The target is an anti-anti-sigma regulatory factor (antagonist of anti-sigma factor) from Cellvibrionales.

Target sequence: MQPGKILVAEQDGAFVIKLVGDVRLTLCTTMDEFFDEMLAVKGFASVVVDLADAVNIDSTTLGLLAKLAIKAKQRFHYIPLVLSTNPDITRVLESMSFDRVFRIREVPLISDEDLGELPVLPDSEEGVKRRVLEAHRVLMGMSESNRAKFRELVTLLEGQCY

Starting binder: METIYEKLKRKLNAEQAKLAAEVIQEYVEEFGEEEEFYDEELFEGLDEDDPESVYRFLARQYEENPQLFKKQVKAIMYYFGLKLD

The predicted pose of the binder on its target:
Amino acid sequence: MQPGKILVAEQDGAFVIKLVGDVRLTLCTTMDEFFDEMLAVKGFASVVVDLADAVNIDSTTLGLLAKLAIKAKQRFHYIPLVLSTNPDITRVLESMSFDRVFRIREVPLISDEDLGELPVLPDSEEGVKRRVLEAHRVLMGMSESNRAKFRELVTLLEGQCY
Amino acid sequence: METIYEKLKRKLNAEQAKLAAEVIQEYVEEFGEEEEFYDEELFEGLDEDDPESVYRFLARQYEENPQLFKKQVKAIMYYFGLKLD
């Protein structure tokens, strides 16, 4: 199992974000913080999300990606591009209604040179739980199918608060 | 001196160029009236099955509509290793 990591690059407000390996909730804080920073950059223009080397993507990661896309559309009238050449990953994205918030394409990659790895940010157990809950609420808002799929999990997470 | 057209052709294969053109078309179709980017002439001469017409279309967008190009395709170009000044 390949450990998960997030590789990024930026040039003049254009961003590339590459997810590699088994991207799990241990990276959710890193990812959520970076997405907020990216969208706050003066001159933010565009972003490509590359999933070609992702082996697995959990629902929390999917929810954070959707949150990014929803903010980009609302704030900038911009719909991000997702590159996915693994049909299993593409099927997961489509099953979660990601075609509603991303442009999904199966274009081969040329190079991932110049990408830098984001350092893993520590967070409290409560901080992680909060991000997991938010990510799934975002997924539920995307479609009725997603709402049905995640209703029980979100209800459980909301009850765990105390 | 290398034109933008020649640089794009050297750096992007036909599939990548077609992707970039599709992204621009979809953006204009969805937001073009709102953003006032639509123009019947914007896509003049574009034949998606003719790579030469696609490269010419992209070069025209880079030169004439740099805000549209930057907003929609620059991240794609950067990702494919194309650094335009």

All structures and outcomes here are computed predictions rather than laboratory measurements.

## Variant 1: K71F

Variant K71F was predicted to bind more weakly than the starting design, which remained the reference. It replaced a flexible, positively charged lysine in the binder's helix 4 with an aromatic ring. Neither design could be placed reliably on the target, so contacts could not explain the loss.

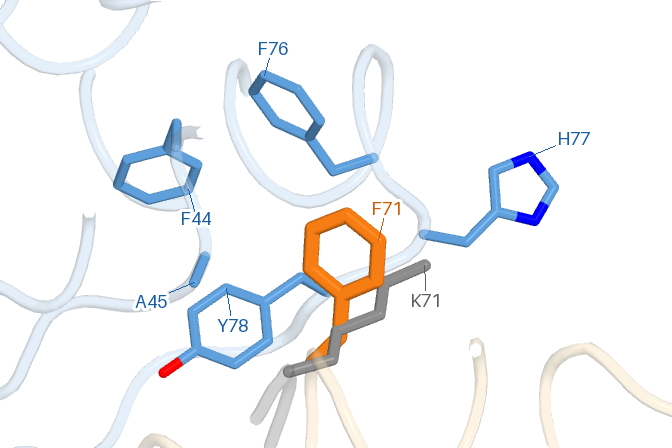
K71F near target Phe76, His77 and Tyr78, with the old side chain gray, the new one orange and target residues blue. Each close-up shows one of several predicted models, with close polar atoms joined by dashes; the text goes by what most predictions agree on, which may be fewer bonds.

## Variant 2: E26Q/Y78E

E26Q/Y78E was flagged for a predicted loss of affinity and set aside. It removed a negative charge from binder helix 2 and put one in place of a ring in helix 4. The binding mode stayed uncertain, and neither mutation could be singled out.

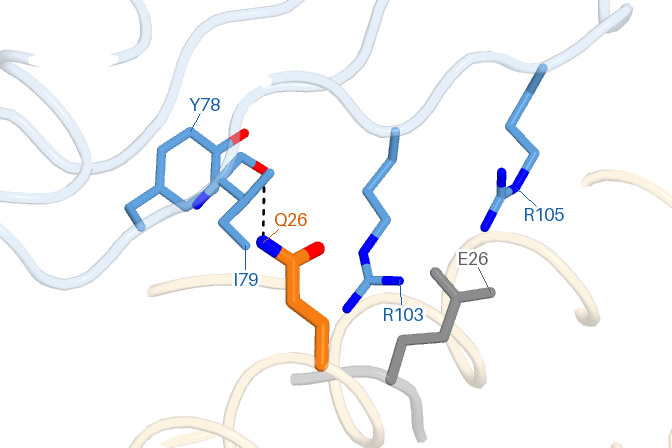
E26Q with target Tyr78, Ile79, Arg103 and Arg105.

## Variant 3: Y78V

Judged against the reference, Y78V left predicted binding about the same. Shrinking the binder's Tyr78 to a short, branched valine still gave no dependable placement, and the starting design stayed on.

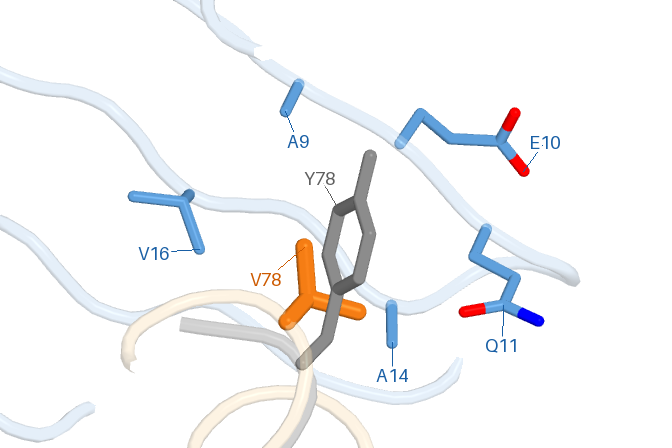
Y78V with target Ala9, Glu10, Gln11 and Val16.

## Variant 4: Q72E

Variant Q72E behaved as a poorer binder in the prediction and was dropped. It added a negative charge to helix 4 with little change in shape, but there was no trustworthy interface from which to read a cause.

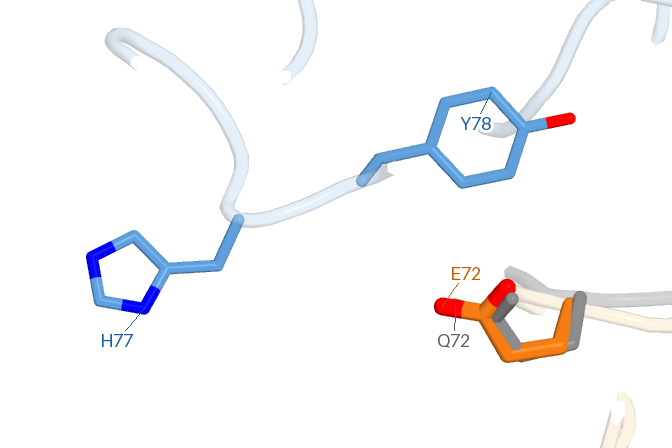
Q72E with target His77 and Tyr78.

## Variant 5: Y78L

Y78L showed a predicted gain in affinity and became the reference. The binder now had a well-defined position, with Leu78 resting against target strand residues Ala9, Glu10, Gln11 and Val16. This patch seems to suit a medium-sized hydrophobic side chain: valine may have been too short, tyrosine too bulky and glutamate too polar.

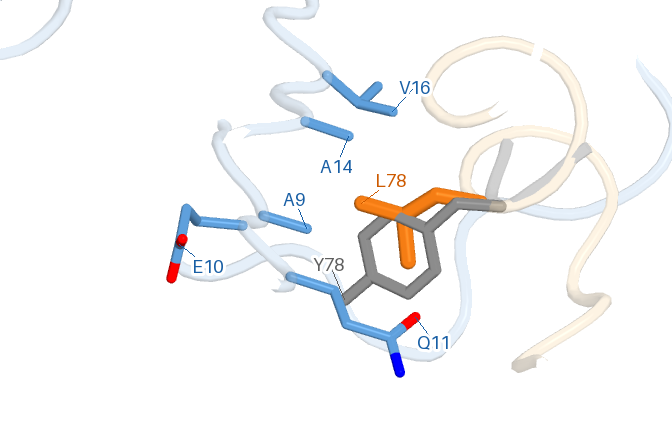
Y78L with target Ala9, Glu10, Gln11 and Val16.

## Variant 6: A75K

Against the new reference, A75K sharply diminished predicted binding and was discarded. The binder's Ala75, in helix 4, had nestled against the target strand formed by Ser46, Val47 and Val48. With lysine, the complex was no longer well defined, probably because a long, charged side chain could not fit where a methyl group had sat.

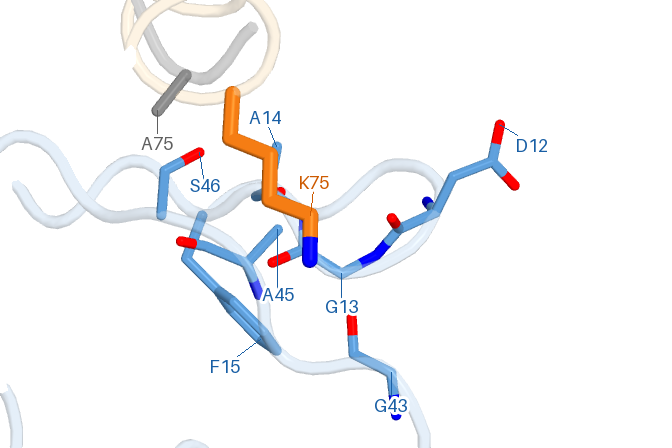
A75K laid onto the earlier design's pose, with target Ala14, Phe15, Ala45 and Ser46.

## Variant 7: K71R

Variant K71R was modelled as an improved binder and was carried forward. The binder's Lys71 had hydrogen-bonded to the backbone of target Phe76 and leaned on target Tyr78. Arginine kept these contacts, added a hydrogen bond to the backbone of Ala45, and packed against Ala45 and Phe76.

Its broad guanidinium group can donate hydrogen bonds in several directions, which likely helped it bridge these parts of the target. The phenylalanine tried earlier could donate none from its side chain.

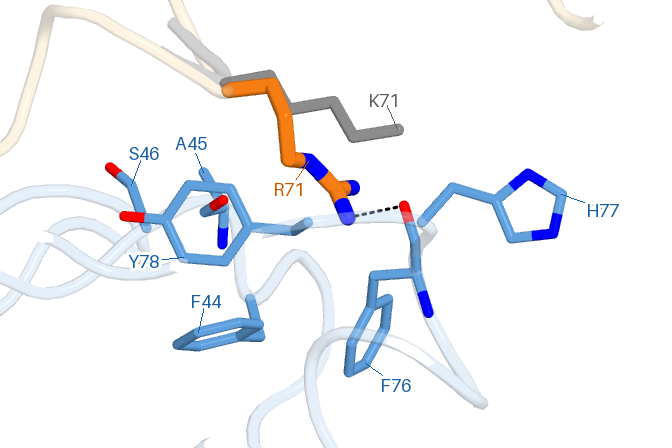
K71R with target Ala45, Phe76 and Tyr78.

## Variant 8: K74R/L78M

K74R/L78M brought a large predicted drop in affinity and was not kept. In helix 4, Arg74 preserved lysine's salt bridge to target Asp12 and its packing on Ala14, while Met78 covered leucine's patch and also reached Ala14.

Further along the binder, Lys83 stopped packing on target Gln11, and Leu84 lost its backbone hydrogen bond to that residue. The longer side chains may have nudged the tail away, though the blame cannot be divided between them.

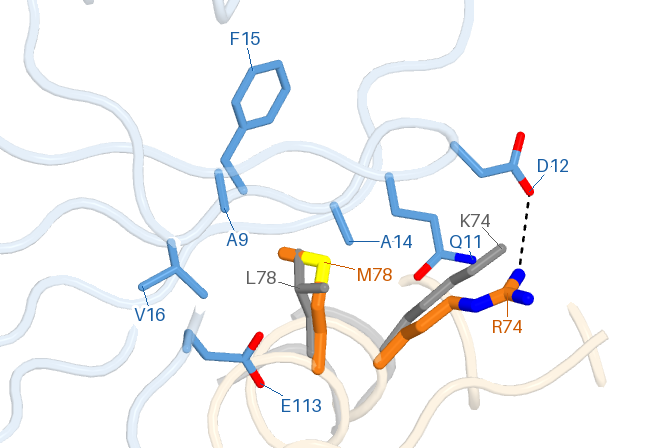
K74R and L78M with target Gln11, Asp12, Ala14 and Val16.

## Variant 9: L19I/E30A

Compared with the reference, L19I/E30A greatly weakened predicted binding and was rejected. In binder helix 2, Leu19 had packed on target Arg105 and Val107, and Glu30 had formed salt bridges with target Lys73 and Arg103. The variant had no reliable docking position. Losing the charge pairing could have caused this, as could isoleucine's different branching.

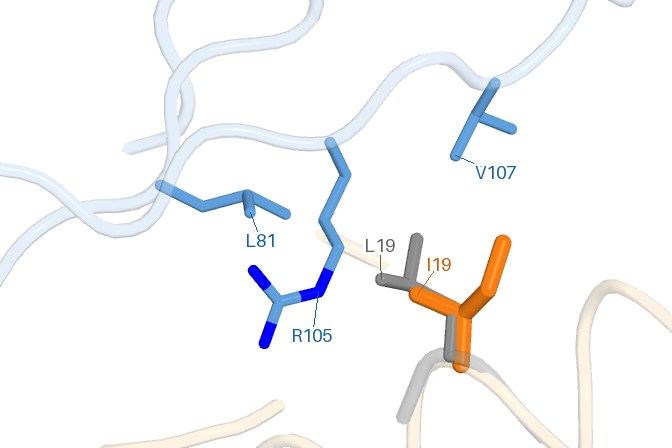
L19I with target Leu81, Arg105 and Val107.

## Variant 10: E26W/I76L

Variant E26W/I76L came out as a stronger binder in the prediction and took over as the reference. The binder's Glu26 had formed salt bridges with target Arg103 and Arg105, whereas Trp26 packed against them. An indole ring is a good partner for arginine's flat, charged end and its aliphatic stem.

In helix 4, Leu76 kept isoleucine's contact with target Leu81 and added Val48. The binder's Gln16 also gained packing on target Leu109. Either mutation, or both, could account for the improvement.

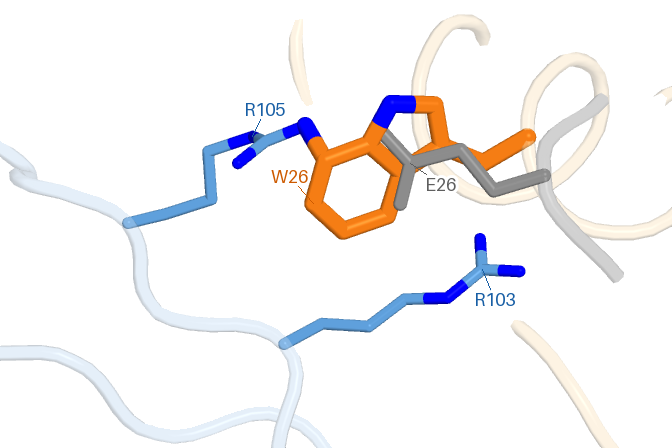
E26W with target Arg103 and Arg105.

## Variant 11: Y79E/F80A

Y79E/F80A was flagged for a steep fall in predicted affinity and abandoned. The binder's Tyr79, in helix 4, had packed on target Val16, Asp50, Leu83 and Ser111, with a hydrogen bond to Asp50 and a backbone one to Ser111. Glu79 retained only the packing on Val16 and Asp50, and brought its negative charge close to that aspartate.

Position 80 only grazed the target as either residue. Repulsion and lost packing at 79 are therefore the likelier explanation, although that mutation was not tested alone.

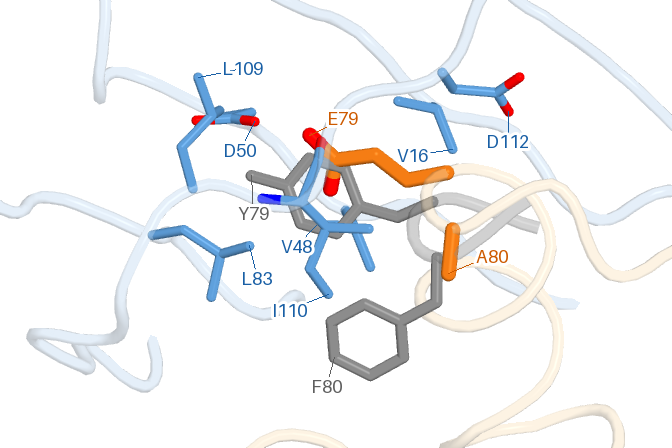
Y79E and F80A with target Val16, Asp50, Leu83 and Ile110.

## Variant 12: Y27L

Relative to the reference, Y27L reduced predicted binding and was left behind. In binder helix 2, Tyr27 had only brushed target His77. Leu27 packed on target Tyr78, as the binder's Phe31 now did too.

However, binder Arg71 lost its packing on that tyrosine and its hydrogen bond to the Ala45 backbone, and Leu76 came away from target Leu81. The new contacts apparently did not make up for disturbing helix 4.

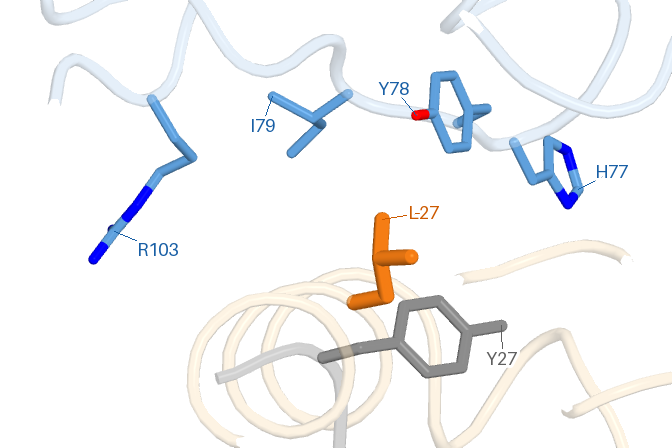
Y27L with target His77, Tyr78 and Ile79.

## Variant 13: G81P

Variant G81P behaved as a badly compromised binder in the model and was dropped. Gly81, in the loop after helix 4, had made only glancing contact with target Ser111, Asp112 and Glu113, yet proline left the whole placement uncertain. Glycine can adopt backbone angles that proline cannot, and the tail may need them to turn toward the target.

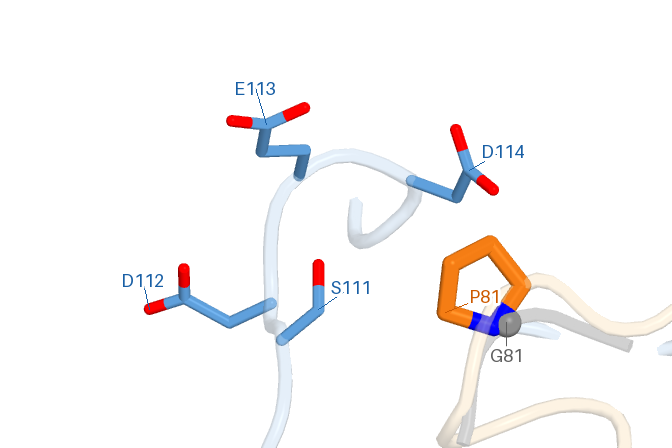
G81P with target Ser111, Asp112 and Glu113.

## Variant 14: L76Y

L76Y produced a large predicted affinity loss, leaving the reference unchanged. The binder's Leu76 had packed on target Val48 and Leu81, which the larger tyrosine hardly reached. Binder Lys70 also lost its packing on Ala45 and its backbone hydrogen bond to Ser46. This nonpolar site accepted isoleucine and leucine, but a rigid ring with a polar tip probably unsettled the helix.

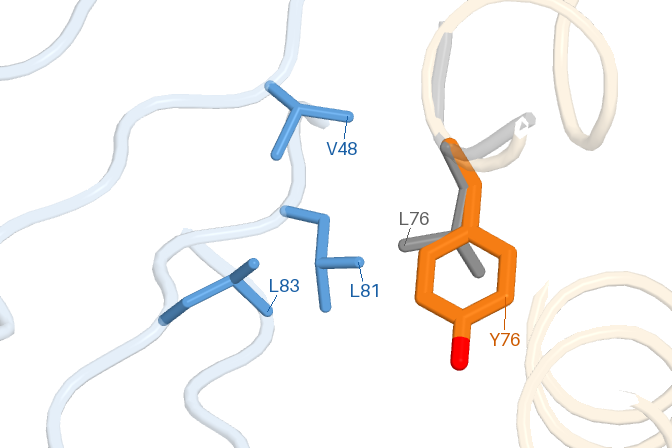
L76Y with target Val48, Leu81 and Leu83.

## Variant 15: R71H/F80Q

Set against the reference, R71H/F80Q bound far more weakly in the prediction and was discarded. Of the binder's Arg71 contacts, His71 retained only the hydrogen bond to the target's Ala45 backbone, losing Phe76 and Tyr78. Gln80 gained packing on target Ile110, but binder Tyr79 lost Ser111 and Lys83 lost Gln11. Histidine was plausibly too short to span arginine's site, though F80Q may have contributed.

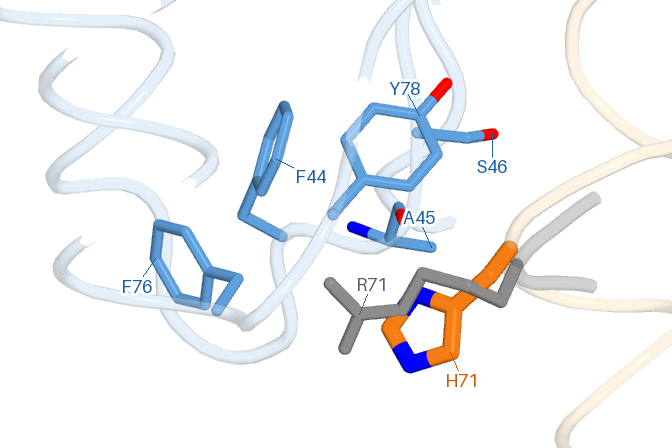
R71H with target Ala45, Phe76 and Tyr78.

## Variant 16: K74G/K83R

Variant K74G/K83R was predicted to be an improved binder and became the reference. Gly74 gave up lysine's salt bridge to target Asp12 and made only light contact with Ala14 and Ser46. In the binder's tail, Arg83 packed on target Gln11 as lysine had.

Other contacts disappeared too, including the backbone hydrogen bond from binder Tyr79 to target Ser111, so the contacts do not explain the gain. Less bulk at 74 may have eased the fit, but neither mutation was tested alone.

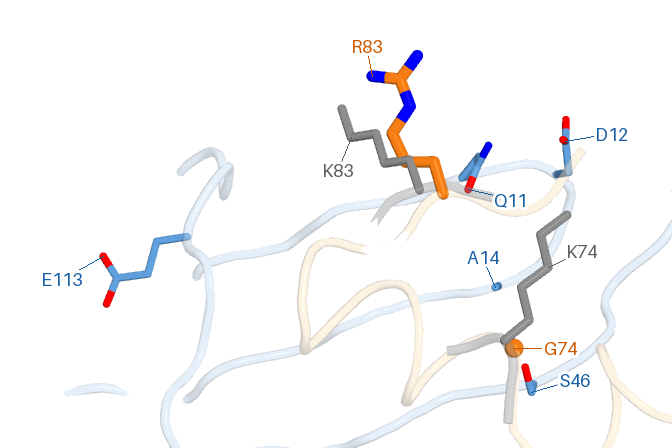
K74G and K83R with target Gln11, Asp12, Ala14 and Ser46.

## What the predictions favor

The best design carried E26W, K71R, K74G, I76L, Y78L and K83R. It had a confidently modelled interface and far better predicted binding than the start.

Final binder: METIYEKLKRKLNAEQAKLAAEVIQWYVEEFGEEEEFYDEELFEGLDEDDPESVYRFLARQYEENPQLFKRQVGALMLYFGLRLD

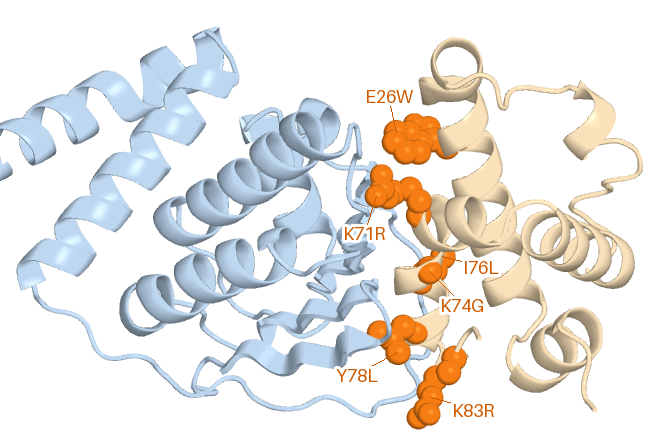
The final complex, with the target pale blue, the binder pale orange and side chains that differ from the start as orange spheres.

The predictions favor a binder whose helix 4 fits closely against the target's strands. That means a small alanine at 75 against Ser46 to Val48, leucine at 76 against Leu81, and leucine at 78 against Ala9 to Gln11 and Val16. Tyrosine at 79 combines hydrophobic packing with a hydrogen bond to Asp50. Arginine is favored at 71, where it finally bonded to the backbones of target Phe44, Ala45 and Phe76.

Helix 2 supports this core, with binder Leu19 on target Arg105, Trp26 on Ile79 and Arg103, Tyr27 on Tyr78, and Phe31 on His77 and Ile79. A flexible Gly81 appears to let binder Arg83 and Leu84 reach target Gln11.

The predictions argue against lysine at 75, aromatic rings at 71 or 76, glutamate at 72, leucine at 27 and proline at 81. With less certainty, because they came in pairs, they also disfavor acids at 78 or 79 and the removal of Glu30. Salt bridges at 26 and 74 proved dispensable in the models, while variants that disturbed the seating of helix 4 tended to fare poorly.